Designing a nanobody against a bacterial RNA-binding protein

The target is a bacterial RNA-binding protein, or possibly one domain of it: MAQTEHNDVILESTITCPHCGHQQLERMPVNACVHFYDCVGCGQMLRPRPGDCCVFCSYGSVKCPSCQ

The starting nanobody is: QVQLVESGGGLVQAGGSLRLSCAASGRTSSIYYMGWFRQAPGKEREIVGAINLEYGAPYYADSVRGRVTISRDYAQNTVYLQMNSLKPEDTAVYYCAALLTRPGLSYVYEDKYDYWGQGTQVTVSS

Folding the sequences together gives this model.
Amino acid sequence: MAQTEHNDVILESTITCPHCGHQQLERMPVNACVHFYDCVGCGQMLRPRPGDCCVFCSYGSVKCPSCQ
Amino acid sequence: QVQLVESGGGLVQAGGSLRLSCAASGRTSSIYYMGWFRQAPGKEREIVGAINLEYGAPYYADSVRGRVTISRDYAQNTVYLQMNSLKPEDTAVYYCAALLTRPGLSYVYEDKYDYWGQGTQVTVSS
């Protein structure tokens, strides 16, 4: 990864599905918030919890880039 | 096998509106997401937005936030991209794409899409 303004931003985040417990490492997009995500393990659609801006803020080990 | 045909492109003045259509045919029941992408001259193709066909949940790139709406006509296997407040920088070839699988974030990334239309030109004049 070339040096950018975002070199302090972590782009990898592990989503833990609240329904089945599956853990999936994902690379987060830097130019958009992810508002829905299909669980790789069980296929259920995840949406942010009330008050969270994206699925990574709700279920990820690292918040989305815009919330870091 | 899925075929996609875009239509509705054309020349429009800045500040204007345009609605693009993507008609899908073939094994359309296998499609999980329909995406809209665009490629401006000299630039890489980028996502504009996508819609989940099971839940109807749309996704939009930040560059078009607040100016576009993706909708569907389920009975006609057609997805629409309504673009408002058009700017000269929106000038591009717009592509429709279909994603038949649903691993995680696949709908965000163009290299995950299985079928592509030929594109329709949108030109925004000042």
């Amino acid at each position: 990864m070339a040096q950018t303004e975002h070199n302090d931003v972590i782009l990898e985040s592990t989503i833990t599905c609240p329904h089945c417990g599956h853990q999936q490492l994902e690379r987060m997009p830097v130019n958009a918030c992810v508002h829905f995500y299909d669980c790789v393990g069980c296929g259920q659609m995840l949406r942010p919890r009330p008050g969270d801006c994206c699925v990574f803020c709700s279920y990820g080990s690292v918040k989305c880039p815009s919330c870091q | 096998q899925v075929q996609l045909v875009e239509s509705g492109g054309g020349l429009v003045q800045a500040g204007g509106s345009l609605r693009l259509s993507c008609a899908a045919s073939g094994r359309t029941s296998s499609i999980y997401y329909m995406g809209w992408f665009r490629q401006a001259p000299g630039k890489e193709r980028e996502i504009v937005g996508a819609i989940n066909l099971e839940y109807g949940a749309p996704y939009y790139a930040d560059s078009v936030r607040g100016r576009v709406t993706i909708s569907r006509d389920y009975a006609q296997n057609t997805v629409y991209l309504q673009m408002n407040s058009l700017k000269p920088e929106d000038t591009a070839v717009y592509y429709c794409a279909a994603l038949l699988t649903r691993p995680g974030l696949s709908y965000v990334y163009e290299d995950k899409y299985d079928y592509w239309g030929q594109g329709t030109q949108v030109t925004v004049s000042s």

Residues are numbered sequentially along each chain, without an antibody numbering scheme. The target site spans strand residues E26, R27, Y37, D38, G43 and M45, loop residues including P29, A32, V34, F36, V40 and R47, and F56 in a helix. The nanobody meets it mainly through its three binding loops, CDR1, CDR2 and CDR3. All structures and binding outcomes here are computed, and none is measured. Every change is made to the nanobody and judged against the running best, initially the starting design.

Problem. Which direction does the predicted affinity move with G104N+Y107I, both in CDR3?

Solution. Downward. Originally G104 makes a backbone-to-backbone hydrogen bond with target D38, while Y107 lies against target F36 and hydrogen-bonds to its backbone. The changed nanobody cannot be placed reliably, and either change could be responsible.

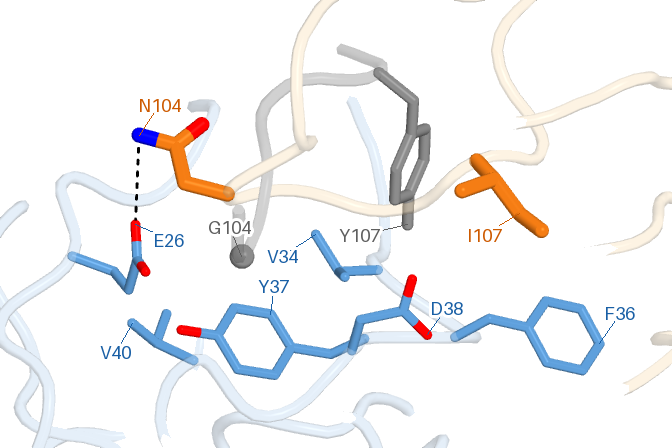
G104N+Y107I near target F36 and D38, with old side chains gray, new ones orange and target residues blue. Each close-up shows one of several predicted models, with close polar atoms joined by dashes; the text counts only contacts that most of the models share.

Problem. In what direction, if any, would Y107V alone move predicted binding?

Solution. Downward, again without a trustworthy complex. Valine is short and has no polar side-chain group, so it probably cannot replace tyrosine's packing and hydrogen bond at target F36.

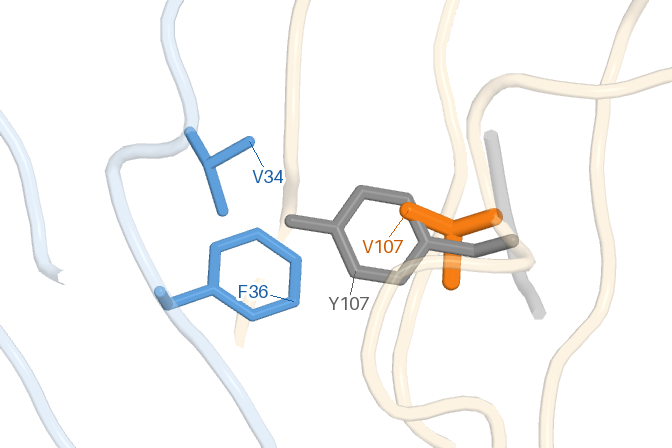
Y107V beside target V34 and F36.

Problem. In the prediction, does R102H+Y109D in CDR3 help or hurt?

Solution. It hurts. R102 lies along target D38 and hydrogen-bonds to the backbone of G43, and Y109 bonds to the backbone of target R27. Shorter side chains may fail to reach these partners, though the new binding geometry is too uncertain to tell.

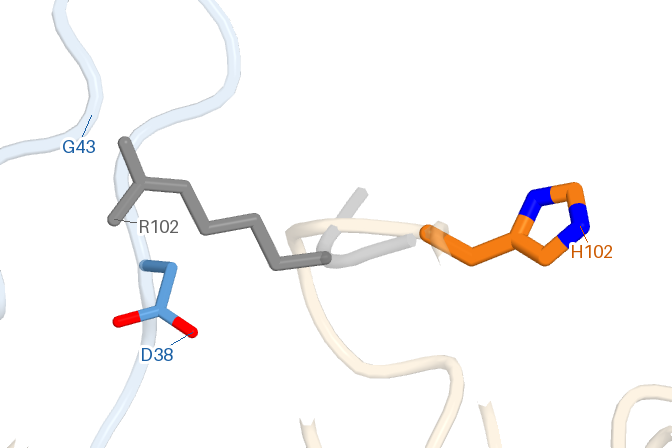
R102H near target D38 and G43.

Problem. Determine whether predicted binding rises after P103W in CDR3.

Solution. Yes, it rises. Proline only grazes target V40, whereas tryptophan rests against it, and nanobody N52 gains a hydrogen bond to target D38. The broad ring plausibly helps by covering the hydrophobic valine, although removing proline may also relax the loop. This design becomes the running best.

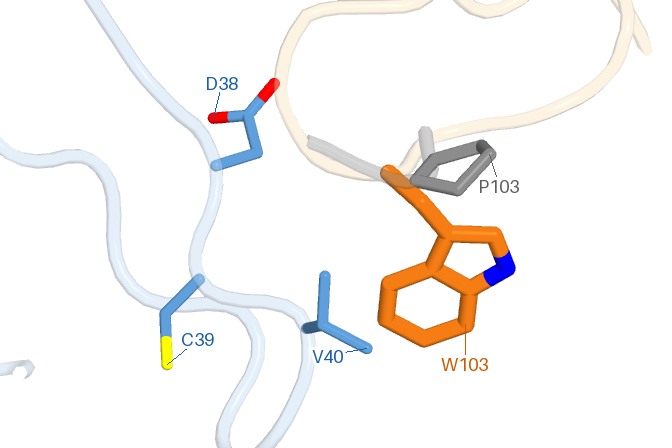
P103W beside target D38, C39 and V40.

Problem. Which way does the computed affinity move with A57Y+W103H?

Solution. Upward. In CDR2, A57 touches target F36 and M45; tyrosine keeps both and extends to R47. H103 preserves the V40 contact, so that contact does not require tryptophan. Nanobody R102 gains a salt bridge with target D38, while N52 loses its contacts with target F36 and D38, and Y59 leaves target V34. The longer reach of Y57 is a plausible benefit, but the changes are not tested separately. Both carry forward.

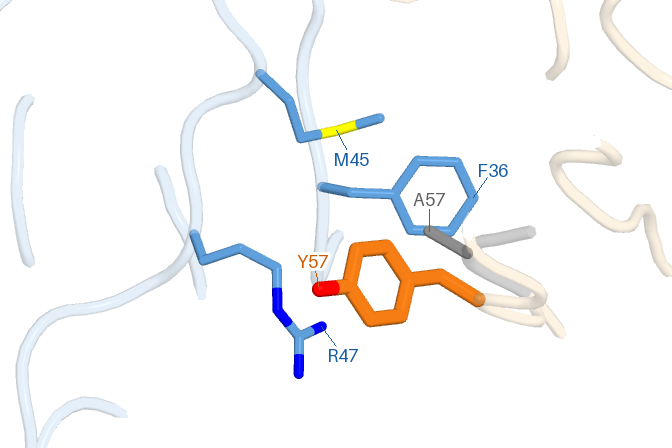
A57Y near target F36, M45 and R47.

Problem. In what direction, if any, would Y107W move modelled binding?

Solution. Downward. Tryptophan stays against target F36 and adds V34, and nanobody Y33 settles against target D38. However, the hydrogen bond from position 107 to the F36 backbone disappears, which may cost more than the extra packing returns. Y107 stays for now.

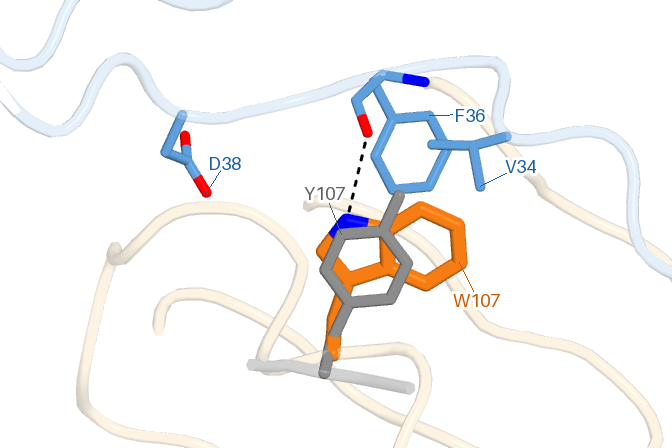
Y107W among target V34, F36 and D38.

Problem. Does N52S+P58I+L105Y+V108Y help or hurt predicted binding?

Solution. It helps. In CDR3, Y105 keeps leucine's contacts with target E26, V34, Y37 and F56, adds P29, and hydrogen-bonds to the R27 backbone. Y108 keeps valine's contact with target P29 and reaches A32. CDR2 positions 52 and 58 only brush the target before and after. Framework residue D62 loses its hold on target N31, and the R102 salt bridge goes too. The tyrosines seem the likeliest contributors, since their rings suit this largely nonpolar patch, but neither is isolated. All four changes enter the running best.

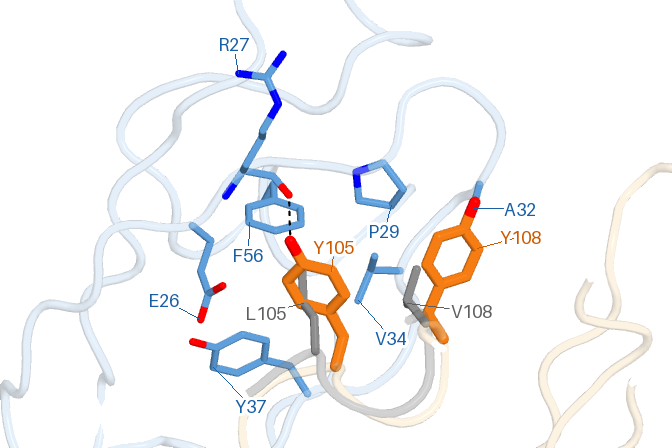
L105Y+V108Y near target E26, R27, P29, A32, V34, Y37 and F56.

Problem. Determine whether computed binding rises after R102N+Y105N.

Solution. No, it falls sharply, and no dependable complex emerges. Asparagine probably lacks both arginine's reach toward target G43 and tyrosine's ability to cover the patch around target V34, Y37 and F56.

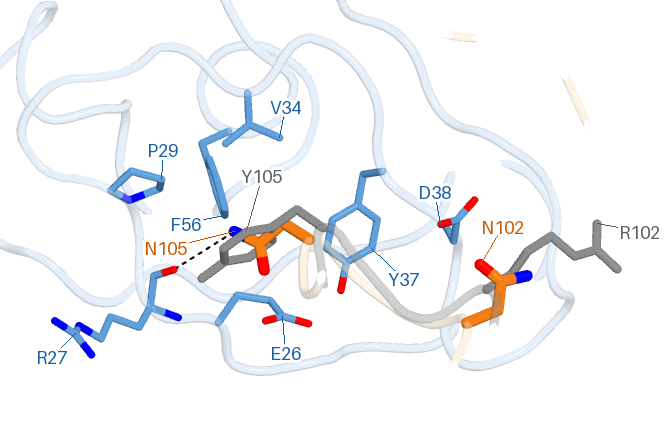
R102N+Y105N near target E26, V34, Y37, D38 and F56.

Problem. Which direction does the predicted affinity move with Y107W+E110A?

Solution. Upward. This time W107 both lies against target F36 and keeps the hydrogen bond to its backbone. Position 110 in CDR3 has no consistent target contact as either glutamate or alanine. The retained bond may explain the contrast with the earlier Y107W, but the contacts cannot say whether E110A or the intervening changes make the difference. Both changes are kept.

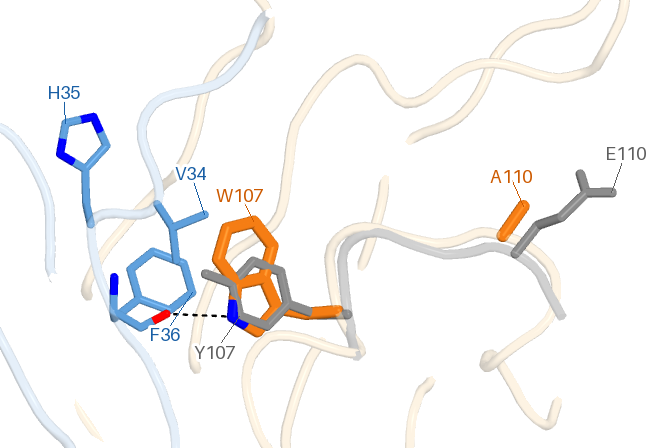
Y107W+E110A, with target V34, H35 and F36.

Problem. In what direction, if any, would Y33F+Y108L move predicted binding?

Solution. Steeply downward. In CDR1, Y33 touches target F36 and D38 and hydrogen-bonds to D38. Phenylalanine, lacking the hydroxyl, loses D38 and sits against F36 and M45. Nanobody Y32 picks up a bond to D38, but Y59 loses target A32 and F36. Since L108 retains target P29 and A32, the missing hydroxyl is the likelier, though unproven, cause.

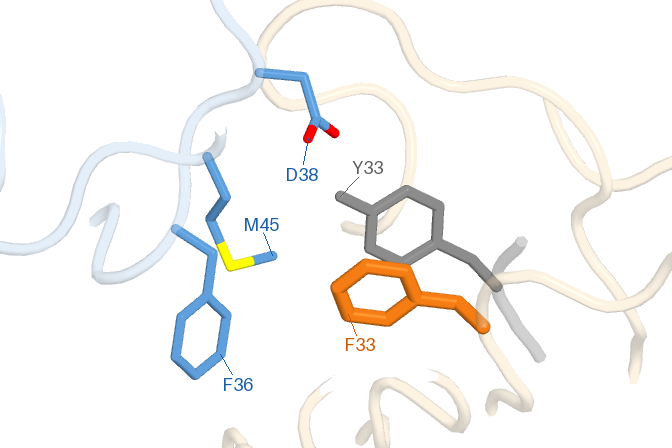
Y33F near target F36, D38 and M45.

Problem. In the model, does R102Y help or hurt?

Solution. It hurts badly, leaving the nanobody's placement unresolved. This single change removes the side chain lying along target D38 and bonding to the G43 backbone. Together with the histidine and asparagine designs, it suggests that arginine's length, flexibility and positive charge suit this acidic spot.

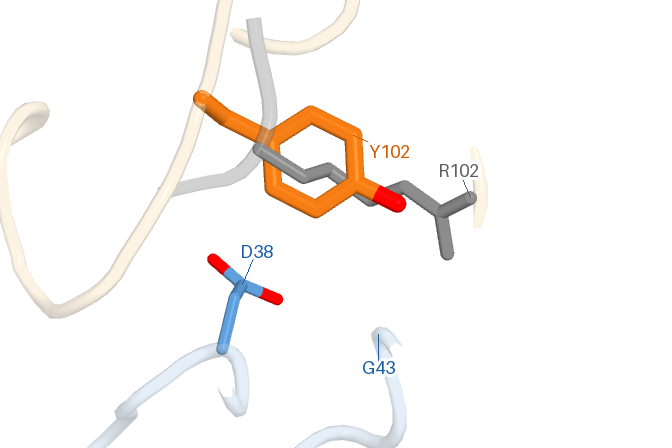
R102Y near target D38 and G43.

Problem. Determine whether predicted binding rises after Y33W+R102Y.

Solution. No, it drops a long way, with no reliable complex. Both residues that are replaced contact target D38. Because R102Y alone does similar damage, we learn little about tryptophan at 33 except that it offers no rescue.

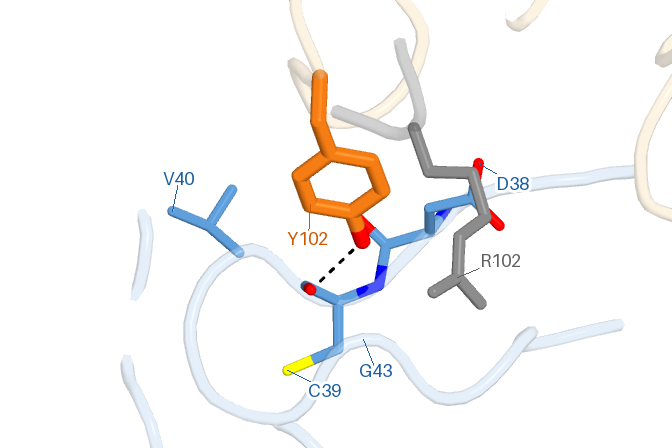
R102Y beside target D38, C39, V40 and G43.

Problem. Which way does the expected affinity move with Y55M+H103F+G104W+Y105N?

Solution. Far downward, and the new contacts cannot be trusted. The changes disturb Y55 against target M45, H103 against target V40, G104 at the D38 backbone and Y105 in its broad patch. Tryptophan may crowd the close backbone approach that glycine allows, but no single change can be blamed.

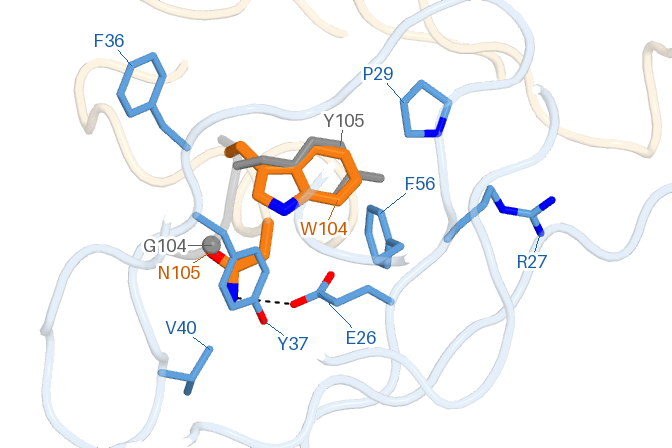
G104W+Y105N near target E26, P29, F36, Y37, V40 and F56.

Problem. In what direction, if any, would Y105R+Y108F move computed binding?

Solution. Sharply downward, without a credible binding geometry. Arginine might seem a partner for target E26, but it would also bring charge into the patch around V34, Y37 and F56. That looks more disruptive than removing the hydroxyl from Y108, beside target P29 and A32, though the effects are not separated.

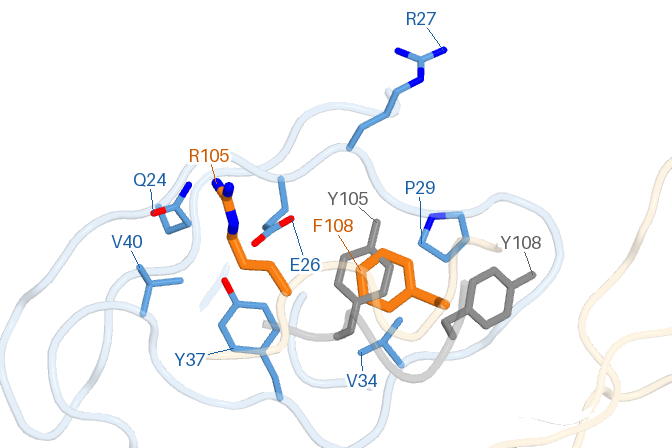
Y105R+Y108F near target E26, R27, P29, V34 and Y37.

Problem. Does Y57E+I58P help or hurt predicted binding?

Solution. It hurts. E57 forms a salt bridge with target R47 and still touches F36, but gives up tyrosine's contact with M45. Position 58 skims target F36 either way, and nanobody Y59 loses target A32. The salt bridge apparently fails to repay the lost packing, although the restored proline may also matter.

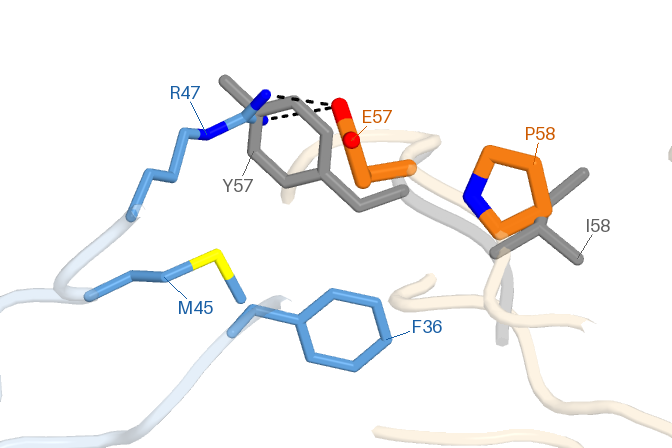
Y57E+I58P near target F36, M45 and R47.

Problem. Determine whether modelled binding rises after Y57M+G104L+Y105W+Y108L.

Solution. No, it falls steeply, and the complex is uncertain. The design replaces tyrosines that cover target M45, Y37 and P29, and adds bulk where G104 meets the D38 backbone. Every replacement tried for this glycine accompanies a predicted loss, but always alongside other changes.

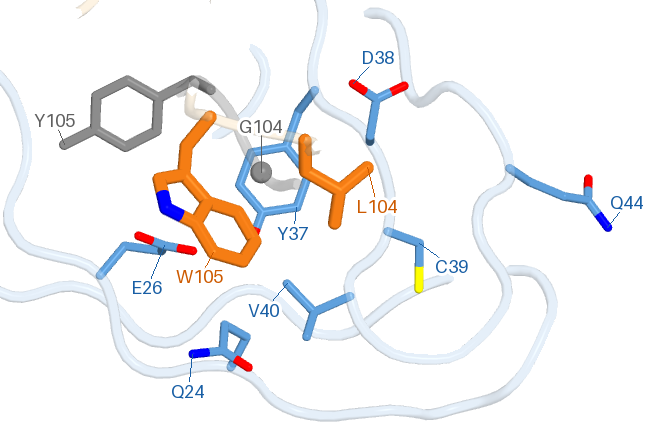
G104L+Y105W laid onto the earlier design's pose, near target E26, Y37, D38 and V40.

Problem. Which direction does the predicted affinity move with Y59L+Y109I?

Solution. Far downward. In CDR2, L59 keeps target F36 but loses A32, while I109 gives up tyrosine's faint touch on target R27 and P29. The effects spread: nanobody Y33 leaves target F36, W107 loses its bond to the F36 backbone, and Y108 shifts from target P29 to V34. New hydrogen bonds from Y55 and Y108 to the target backbone at G43 and H35 apparently do not compensate. One or both replaced tyrosines may help position their neighbors.

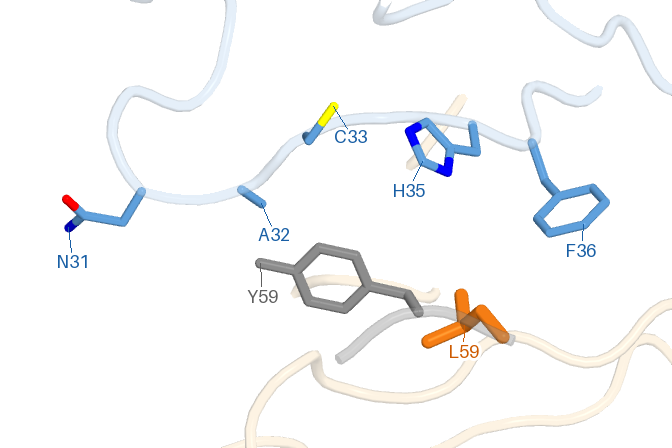
Y59L near target A32, H35 and F36.

The best design overall is the one reached with Y107W+E110A: QVQLVESGGGLVQAGGSLRLSCAASGRTSSIYYMGWFRQAPGKEREIVGAISLEYGYIYYADSVRGRVTISRDYAQNTVYLQMNSLKPEDTAVYYCAALLTRHGYSWYYADKYDYWGQGTQVTVSS

It differs from the start by N52S, A57Y, P58I, P103H, L105Y, Y107W, V108Y and E110A. It is predicted to bind far better, with a confidently modelled interface.

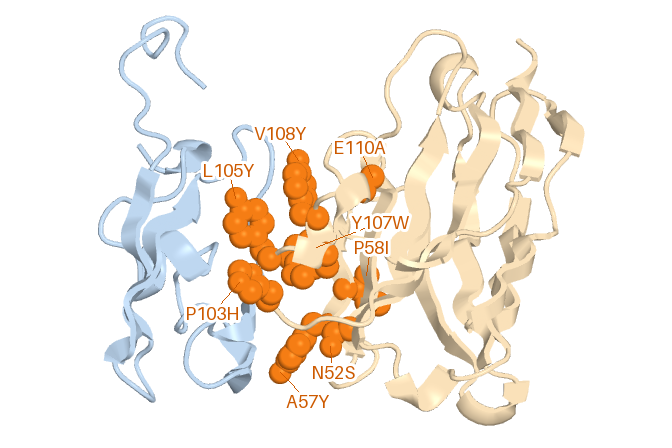
The final complex, with the target pale blue, the nanobody pale orange and changed side chains as orange spheres.

What does this target want? The predictions favor aromatic cover around target F36 and M45, supplied by nanobody Y33, Y55, Y57, Y59 and position 107, where tyrosine or tryptophan serves when the bond to the F36 backbone survives. Around target D38 and G43 they favor the hydroxyl of Y33, the long cationic R102 and glycine at 104. They also favor a ring at 103 against target V40, tyrosine at 105 across target V34, Y37 and F56, and tyrosine at 108 against target P29 and A32.

The predictions disfavor replacing R102 and placing a small aliphatic residue at 107. Less certainly, because these changes come in combinations, they argue against bulk at 104, small polar or charged residues at 105, aliphatic residues at 59 and 109, and trading the ring at 57 for a salt bridge.